Substitutions in a nanobody against the arabinose metabolism transcriptional repressor

This site on the arabinose metabolism transcriptional repressor from Bacillaceae poses a mixed chemical problem. Aromatic and aliphatic side chains lie among glutamates, lysines and glutamines, so a binder must cover a greasy patch while accommodating polar groups that would otherwise face water. Every structure and change in binding described here is a computational prediction rather than an observation.

Target sequence: MHHHHHHLEVLFQGPLGSEFMLPKYAQVKEEISSWINQGKILPDQKIPTENELMQQFGVSRHTIRKAIGDLVSQGLLYSVQGGGTFVA

Starting nanobody: QVQLVESGGGLVQAGGSLTLSCVASGRTGSIGQMGWFRQAPGKEREFVAAIRLSDGSTNYADSVKGRFTISRDDAKNTVYLQMNSLKPEETAVYYCAAADWAFDNFGEKVFDYWGQGTQVTVSS

Target residues are always labelled as such, and all others belong to the nanobody. At the start, W101 and F103 in CDR3 cover the patch around target W35 and P48. R52 in CDR2 forms a salt bridge with target E52, and D112 in CDR3 forms another with target K40. Each candidate is made from, and compared with, the parent sequence, meaning the best design so far.

1. Changing W to V at position 101, V to Y at 110 and D to G at 112 makes predicted binding much weaker. In the parent sequence, W101 lies against target W35, P48, L53, Q56 and F57, while V110 and D112 engage target K40. The candidate has no reliable pose. Losing a large ring and a salt bridge is plausibly costly, but the effects cannot be separated.

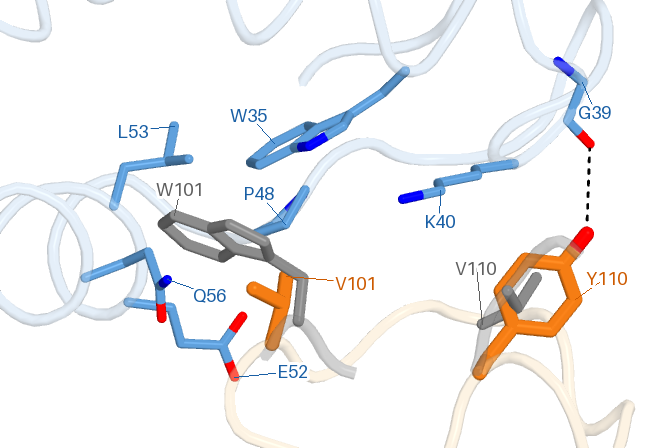
W to V at 101 and V to Y at 110 near target W35 and K40, with old side chains gray, new ones orange and target residues blue. Here and below, any dashes link polar atoms that lie close in one sampled model; some don't hold up in repeat predictions, and the text doesn't count them.

2. With S to L at position 54, predicted binding is weaker. This CDR2 serine hydrogen-bonds to target E52, whereas leucine has no hydroxyl and finds no lasting partner. The nanobody also shifts, losing the backbone hydrogen bond between S30 and target Q56.

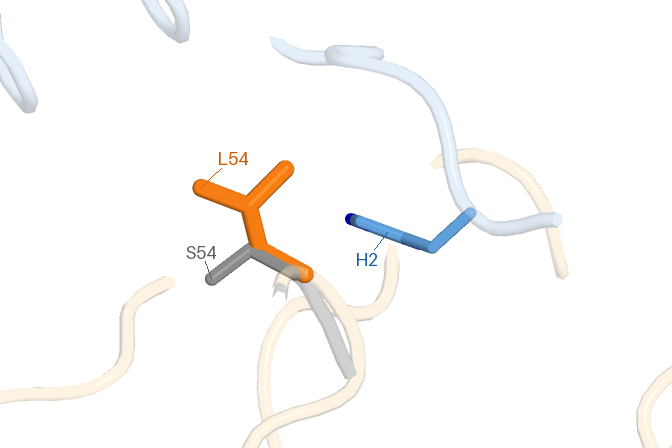
S to L at 54 with target H2, the old binder overlaid on the new pose.

3. Combining G to N at position 32 with S to L at 54 leaves predicted binding about the same. Residue 32 in CDR1 only grazes target Q56 in either form. L54 gives up the bond to target E52 but rests on target Q55, in a shifted pose where S30 and D100 lose their backbone bonds to target Q56. The parent sequence stays.

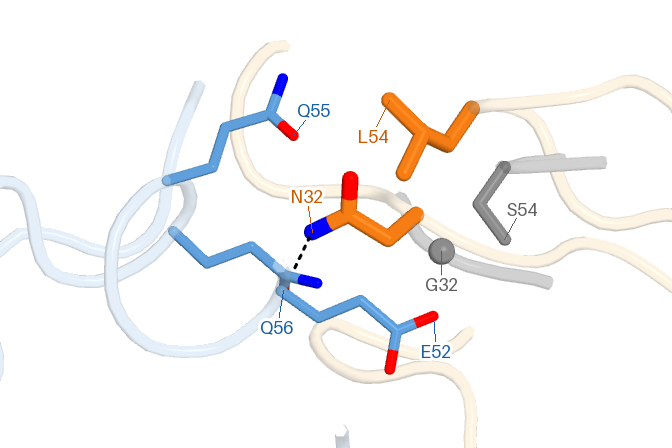
S to L at 54 and G to N at 32, with target E52, Q55 and Q56.

4. Pairing S to L at position 54 with D to H at 104 gives stronger predicted binding, and this candidate becomes the parent sequence. D104 in CDR3 hardly reaches target Q45, but H104 hydrogen-bonds to target E52, the serine's former partner. L54 now lies against target E52, Q55 and Q56. Since L54 alone is unfavorable, the histidine appears to make the difference, perhaps by satisfying the glutamate and removing a negative charge.

The pose moves too: W101 leaves target P48 and L53, S30 leaves target Q56, and both join D100 in contacting target H6. That residue belongs to the construct's histidine tag, so these contacts may not apply to the natural protein.

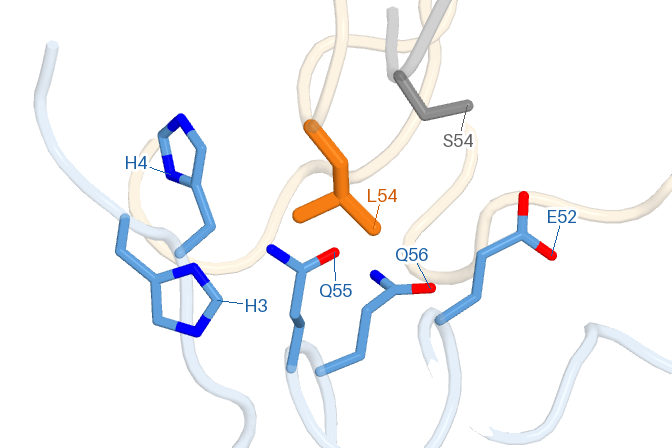
S to L at 54, with target E52, Q55 and Q56.

5. Substituting L to F at position 54 and D to R at 112 makes predicted binding much weaker. F54 still contacts target E52 and Q55, exchanging target Q56 for target N51. R112 loses the salt bridge to target K40, although V110 gains contact with that lysine. The charge reversal is a likely cause, but it is not tested alone.

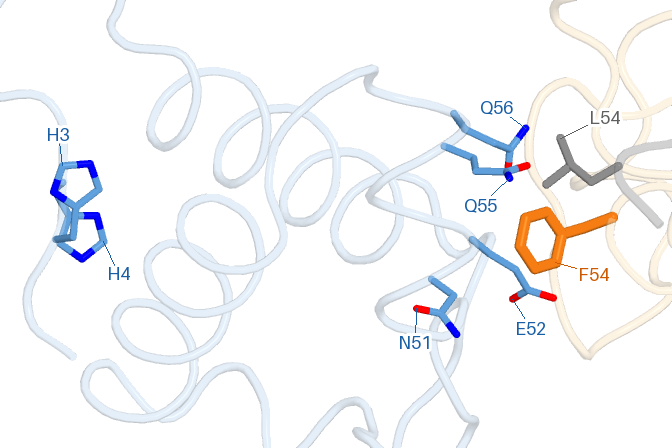
L to F at 54, with target N51, E52, Q55 and Q56.

6. After F to L at position 103, predicted binding is stronger, and the substitution is carried forward. Leucine keeps the ring's contacts with target W35, I41 and P48 but not with target K40. A smaller, branched hydrophobe may fit this patch more easily. The contacts alone do not explain the gain, since L54 also loses target E52 and Q56, and D100 loses its backbone bond to target Q56.

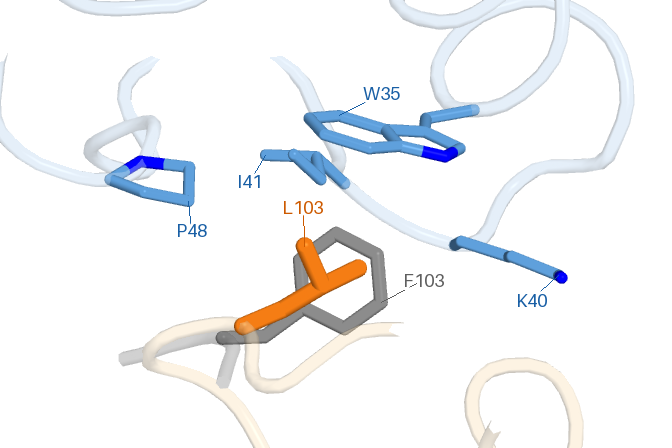
F to L at 103, with target W35, K40, I41 and P48.

7. R to Y at position 52 yields much weaker predicted binding. Neutral tyrosine cannot reproduce the salt bridge to target E52, on which this parent sequence may depend. No dependable pose emerges.

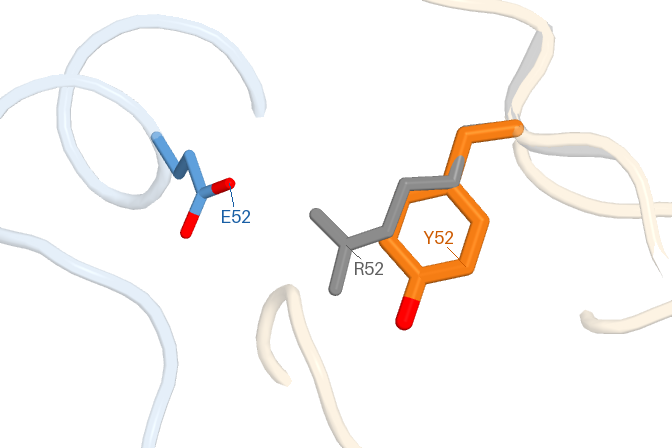
R to Y at 52 beside target E52, overlaid on the parent's pose.

8. With M to Q at position 34, R to N at 52 and L to M at 53, predicted binding is much weaker. Beforehand, M34 in CDR1 touches target M1, L53 in CDR2 touches target M1 and H4 at the tagged end, and R52 pairs with target E52. The candidate cannot be placed with confidence, and no single substitution can be blamed from this result.

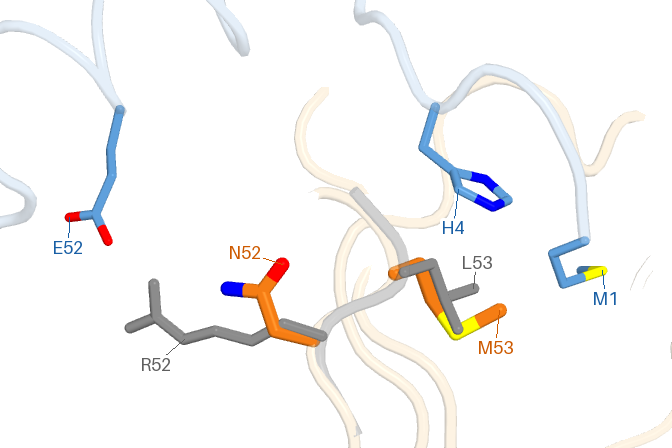
R to N at 52 and L to M at 53 with target M1, H4 and E52, overlaid on the parent's pose.

9. Changing R to D at position 52 and W to A at 101 leaves predicted binding much weaker. Aspartate puts an acid where arginine paired with target E52. Alanine removes the indole that hydrogen-bonds to target E31 and covers target W35, Q56 and F57. Either could hurt, and the new pose is too uncertain to say more.

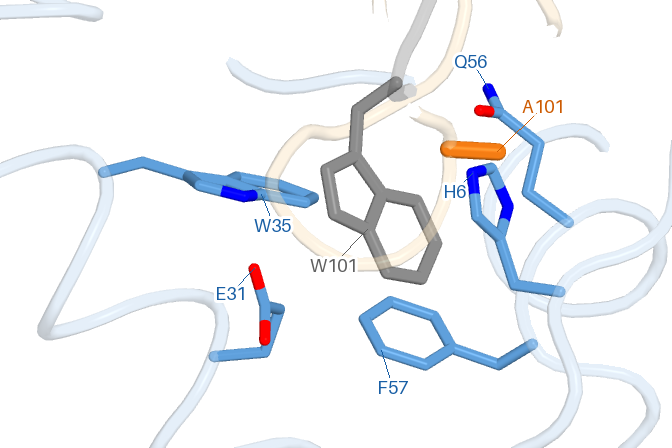
W to A at 101 with target E31, W35, Q56 and F57, overlaid on the parent's pose.

10. T to E at position 28 together with D to N at 112 makes predicted binding much weaker. Residue 28 in CDR1 goes from no stable contact to brushing target H4. N112 resembles aspartate in shape but lacks its charge, and the salt bridge to target K40 dwindles to a glancing touch. This suggests that the charge matters, though E28 may contribute.

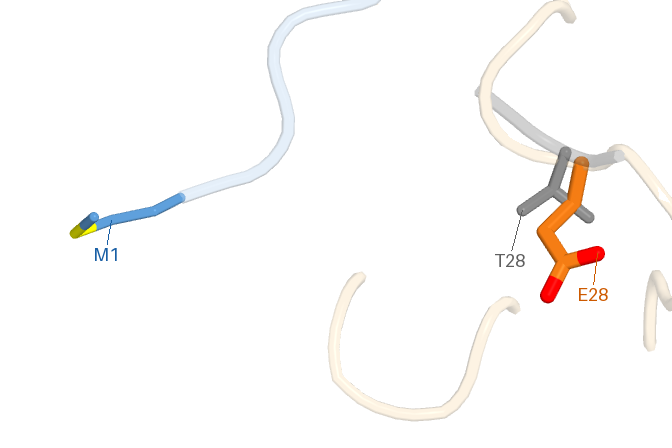
T to E at 28, with target M1.

11. For R to N at position 52 alone, predicted binding is much weaker. Short, neutral asparagine cannot form the salt bridge to target E52, and no reliable pose is found. In this parent sequence, nothing seems to make up for the loss.

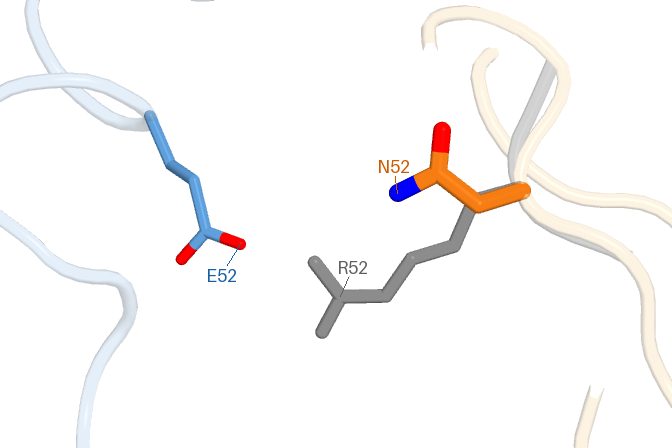
R to N at 52 beside target E52, overlaid on the parent's pose.

12. Combining R to N at position 52, L to V at 54 and D to V at 100 makes predicted binding stronger, and all three enter the parent sequence. N52 gives up the salt bridge and has no persistent contact. V54 lies on target Q55 and Q56, where leucine lay on target H4 and Q55. V100 loses the backbone bond to target H6 and just grazes target Q56. Because N52 alone is so unfavorable, one or both valines evidently compensate, though the contacts do not show how. A substitution's effect can depend on those around it.

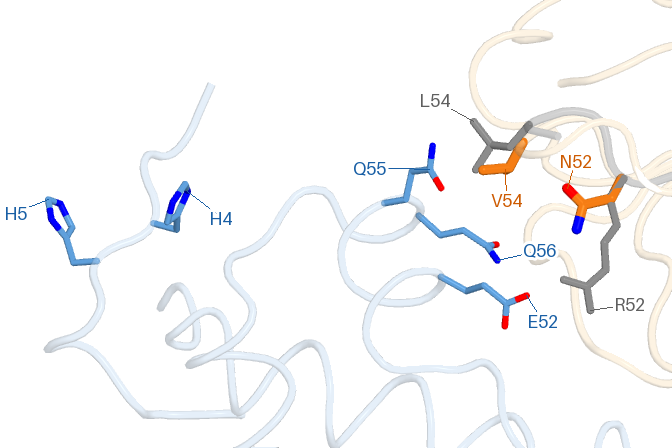
L to V at 54 and R to N at 52, with target E52, Q55 and Q56.

13. L to G at position 103 with N to D at 105 gives much weaker predicted binding. Glycine removes the side chain covering target W35, I41 and P48. N105 in CDR3 touches target Q45 and hydrogen-bonds to the backbone of target K40, and aspartate lacks its amide donor. Both losses are plausible causes, but there is no trustworthy pose to inspect.

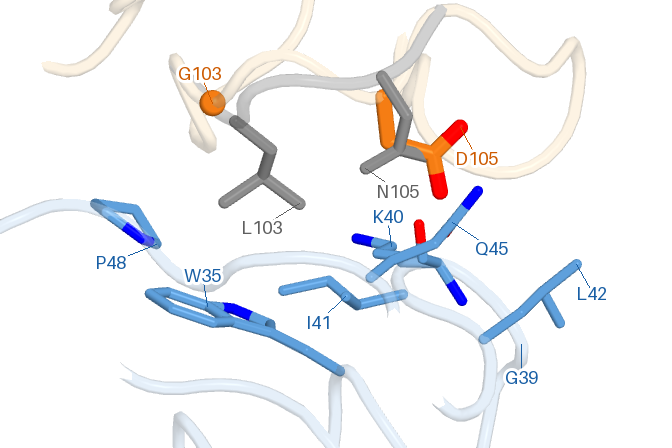
L to G at 103 and N to D at 105 with target W35, K40, I41, Q45 and P48, overlaid on the parent's pose.

14. With A to M at position 102, predicted binding is weaker. This CDR3 residue keeps its backbone bond to target Q56 and adds packing there. However, V54 loses target Q55 and N105 loses target Q45. The longer side chain may unsettle other contacts, at a cost greater than any relief from D55 moving away from the like-charged target E52.

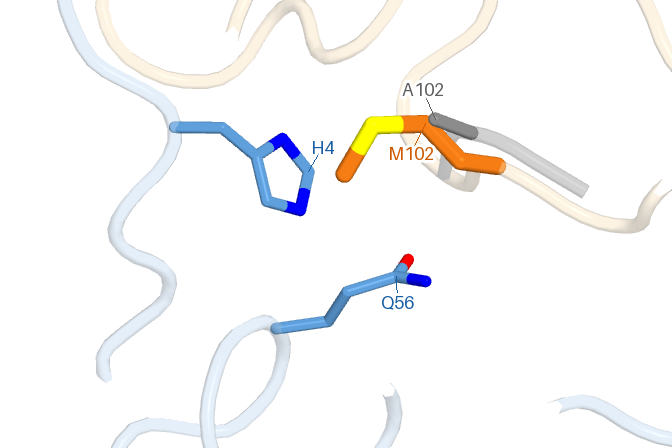
A to M at 102 with target H4 and Q56, the old binder overlaid on the new pose.

15. Substituting K to Y at position 109 and D to E at 112 makes predicted binding much weaker. In the parent's CDR3, K109 rests on target G39 and D112 pairs with target K40, while the candidate's pose is unresolved. Glutamate keeps the charge, so its extra length, the tyrosine or both may be responsible.

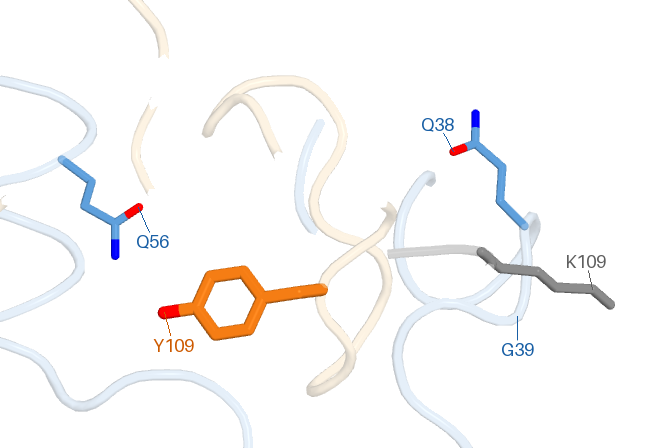
K to Y at 109 with target Q38, G39 and Q56, overlaid on the parent's pose.

16. V to Q at position 110 results in weaker predicted binding. Glutamine keeps valine's packing against target K40 and adds a hydrogen bond to its backbone, but N105 loses its own bond to that backbone. The exchange may not repay the cost of ordering a flexible, polar side chain.

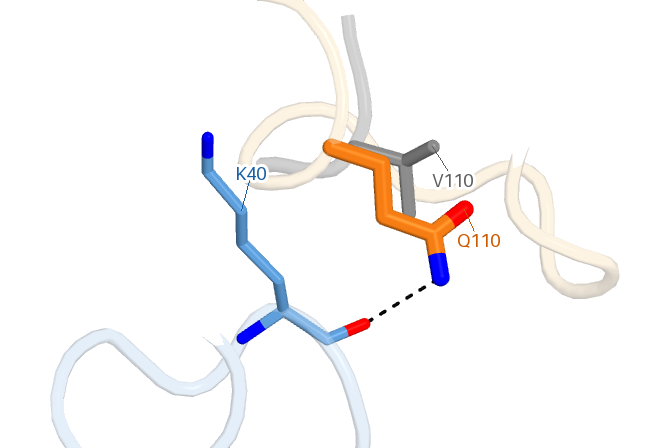
V to Q at 110, with target K40.

17. After A to T at position 102, L to W at 103 and N to H at 105, predicted binding is essentially unchanged, so the parent sequence stays. T102 adds hydrogen bonds and packing with target E52 and Q56, W103 adds target K40 to leucine's contacts, and N52 and V54 reach target E52. H105 still touches target Q45 but loses the bond to the backbone of target K40. Extra contacts need not add up to a gain.

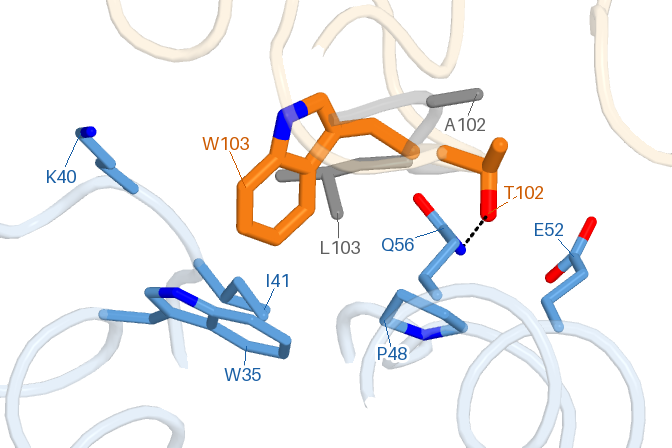
L to W at 103 and A to T at 102, with target W35, K40, I41, P48, E52 and Q56.

The best design is candidate 12, whose predicted binding is much stronger than the starting nanobody's and whose interface is modelled with confidence. It carries R to N at position 52, S to V at 54, D to V at 100, F to L at 103 and D to H at 104.

Final sequence: QVQLVESGGGLVQAGGSLTLSCVASGRTGSIGQMGWFRQAPGKEREFVAAINLVDGSTNYADSVKGRFTISRDDAKNTVYLQMNSLKPEETAVYYCAAAVWALHNFGEKVFDYWGQGTQVTVSS

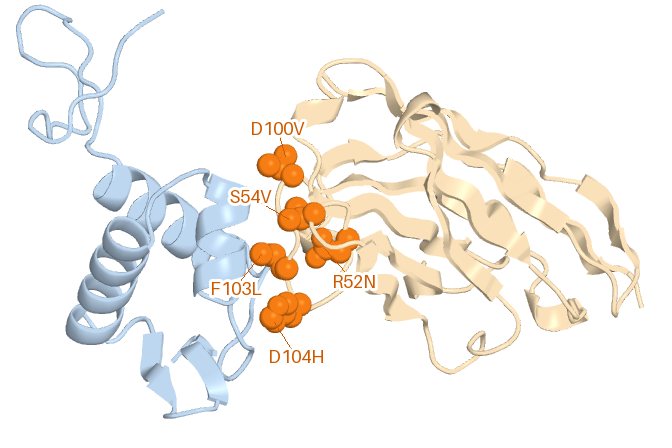
The final complex, with the target pale blue, the nanobody pale orange and side chains that differ from the start as orange spheres.

The predictions favor an interface carried by CDR3, with a hydrophobic center. Tryptophan at 101 covers target W35 and F57 and bonds to target E31, while leucine at 103 suits target W35, I41 and P48 better than phenylalanine does. Around this center, they favor histidine at 104 for target E52, asparagine at 105 for the backbone of target K40, and aspartate at 112 for that lysine's charge. The case for 101, 105 and 112 rests on contacts and combined substitutions.

Compact side chains suit the margins: alanine over methionine at 102, valine over glutamine at 110, and valines at 54 and 100 as a set with N52. The predictions argue against stripping the central side chains down to small ones, replacing D112, or removing R52 without compensating substitutions.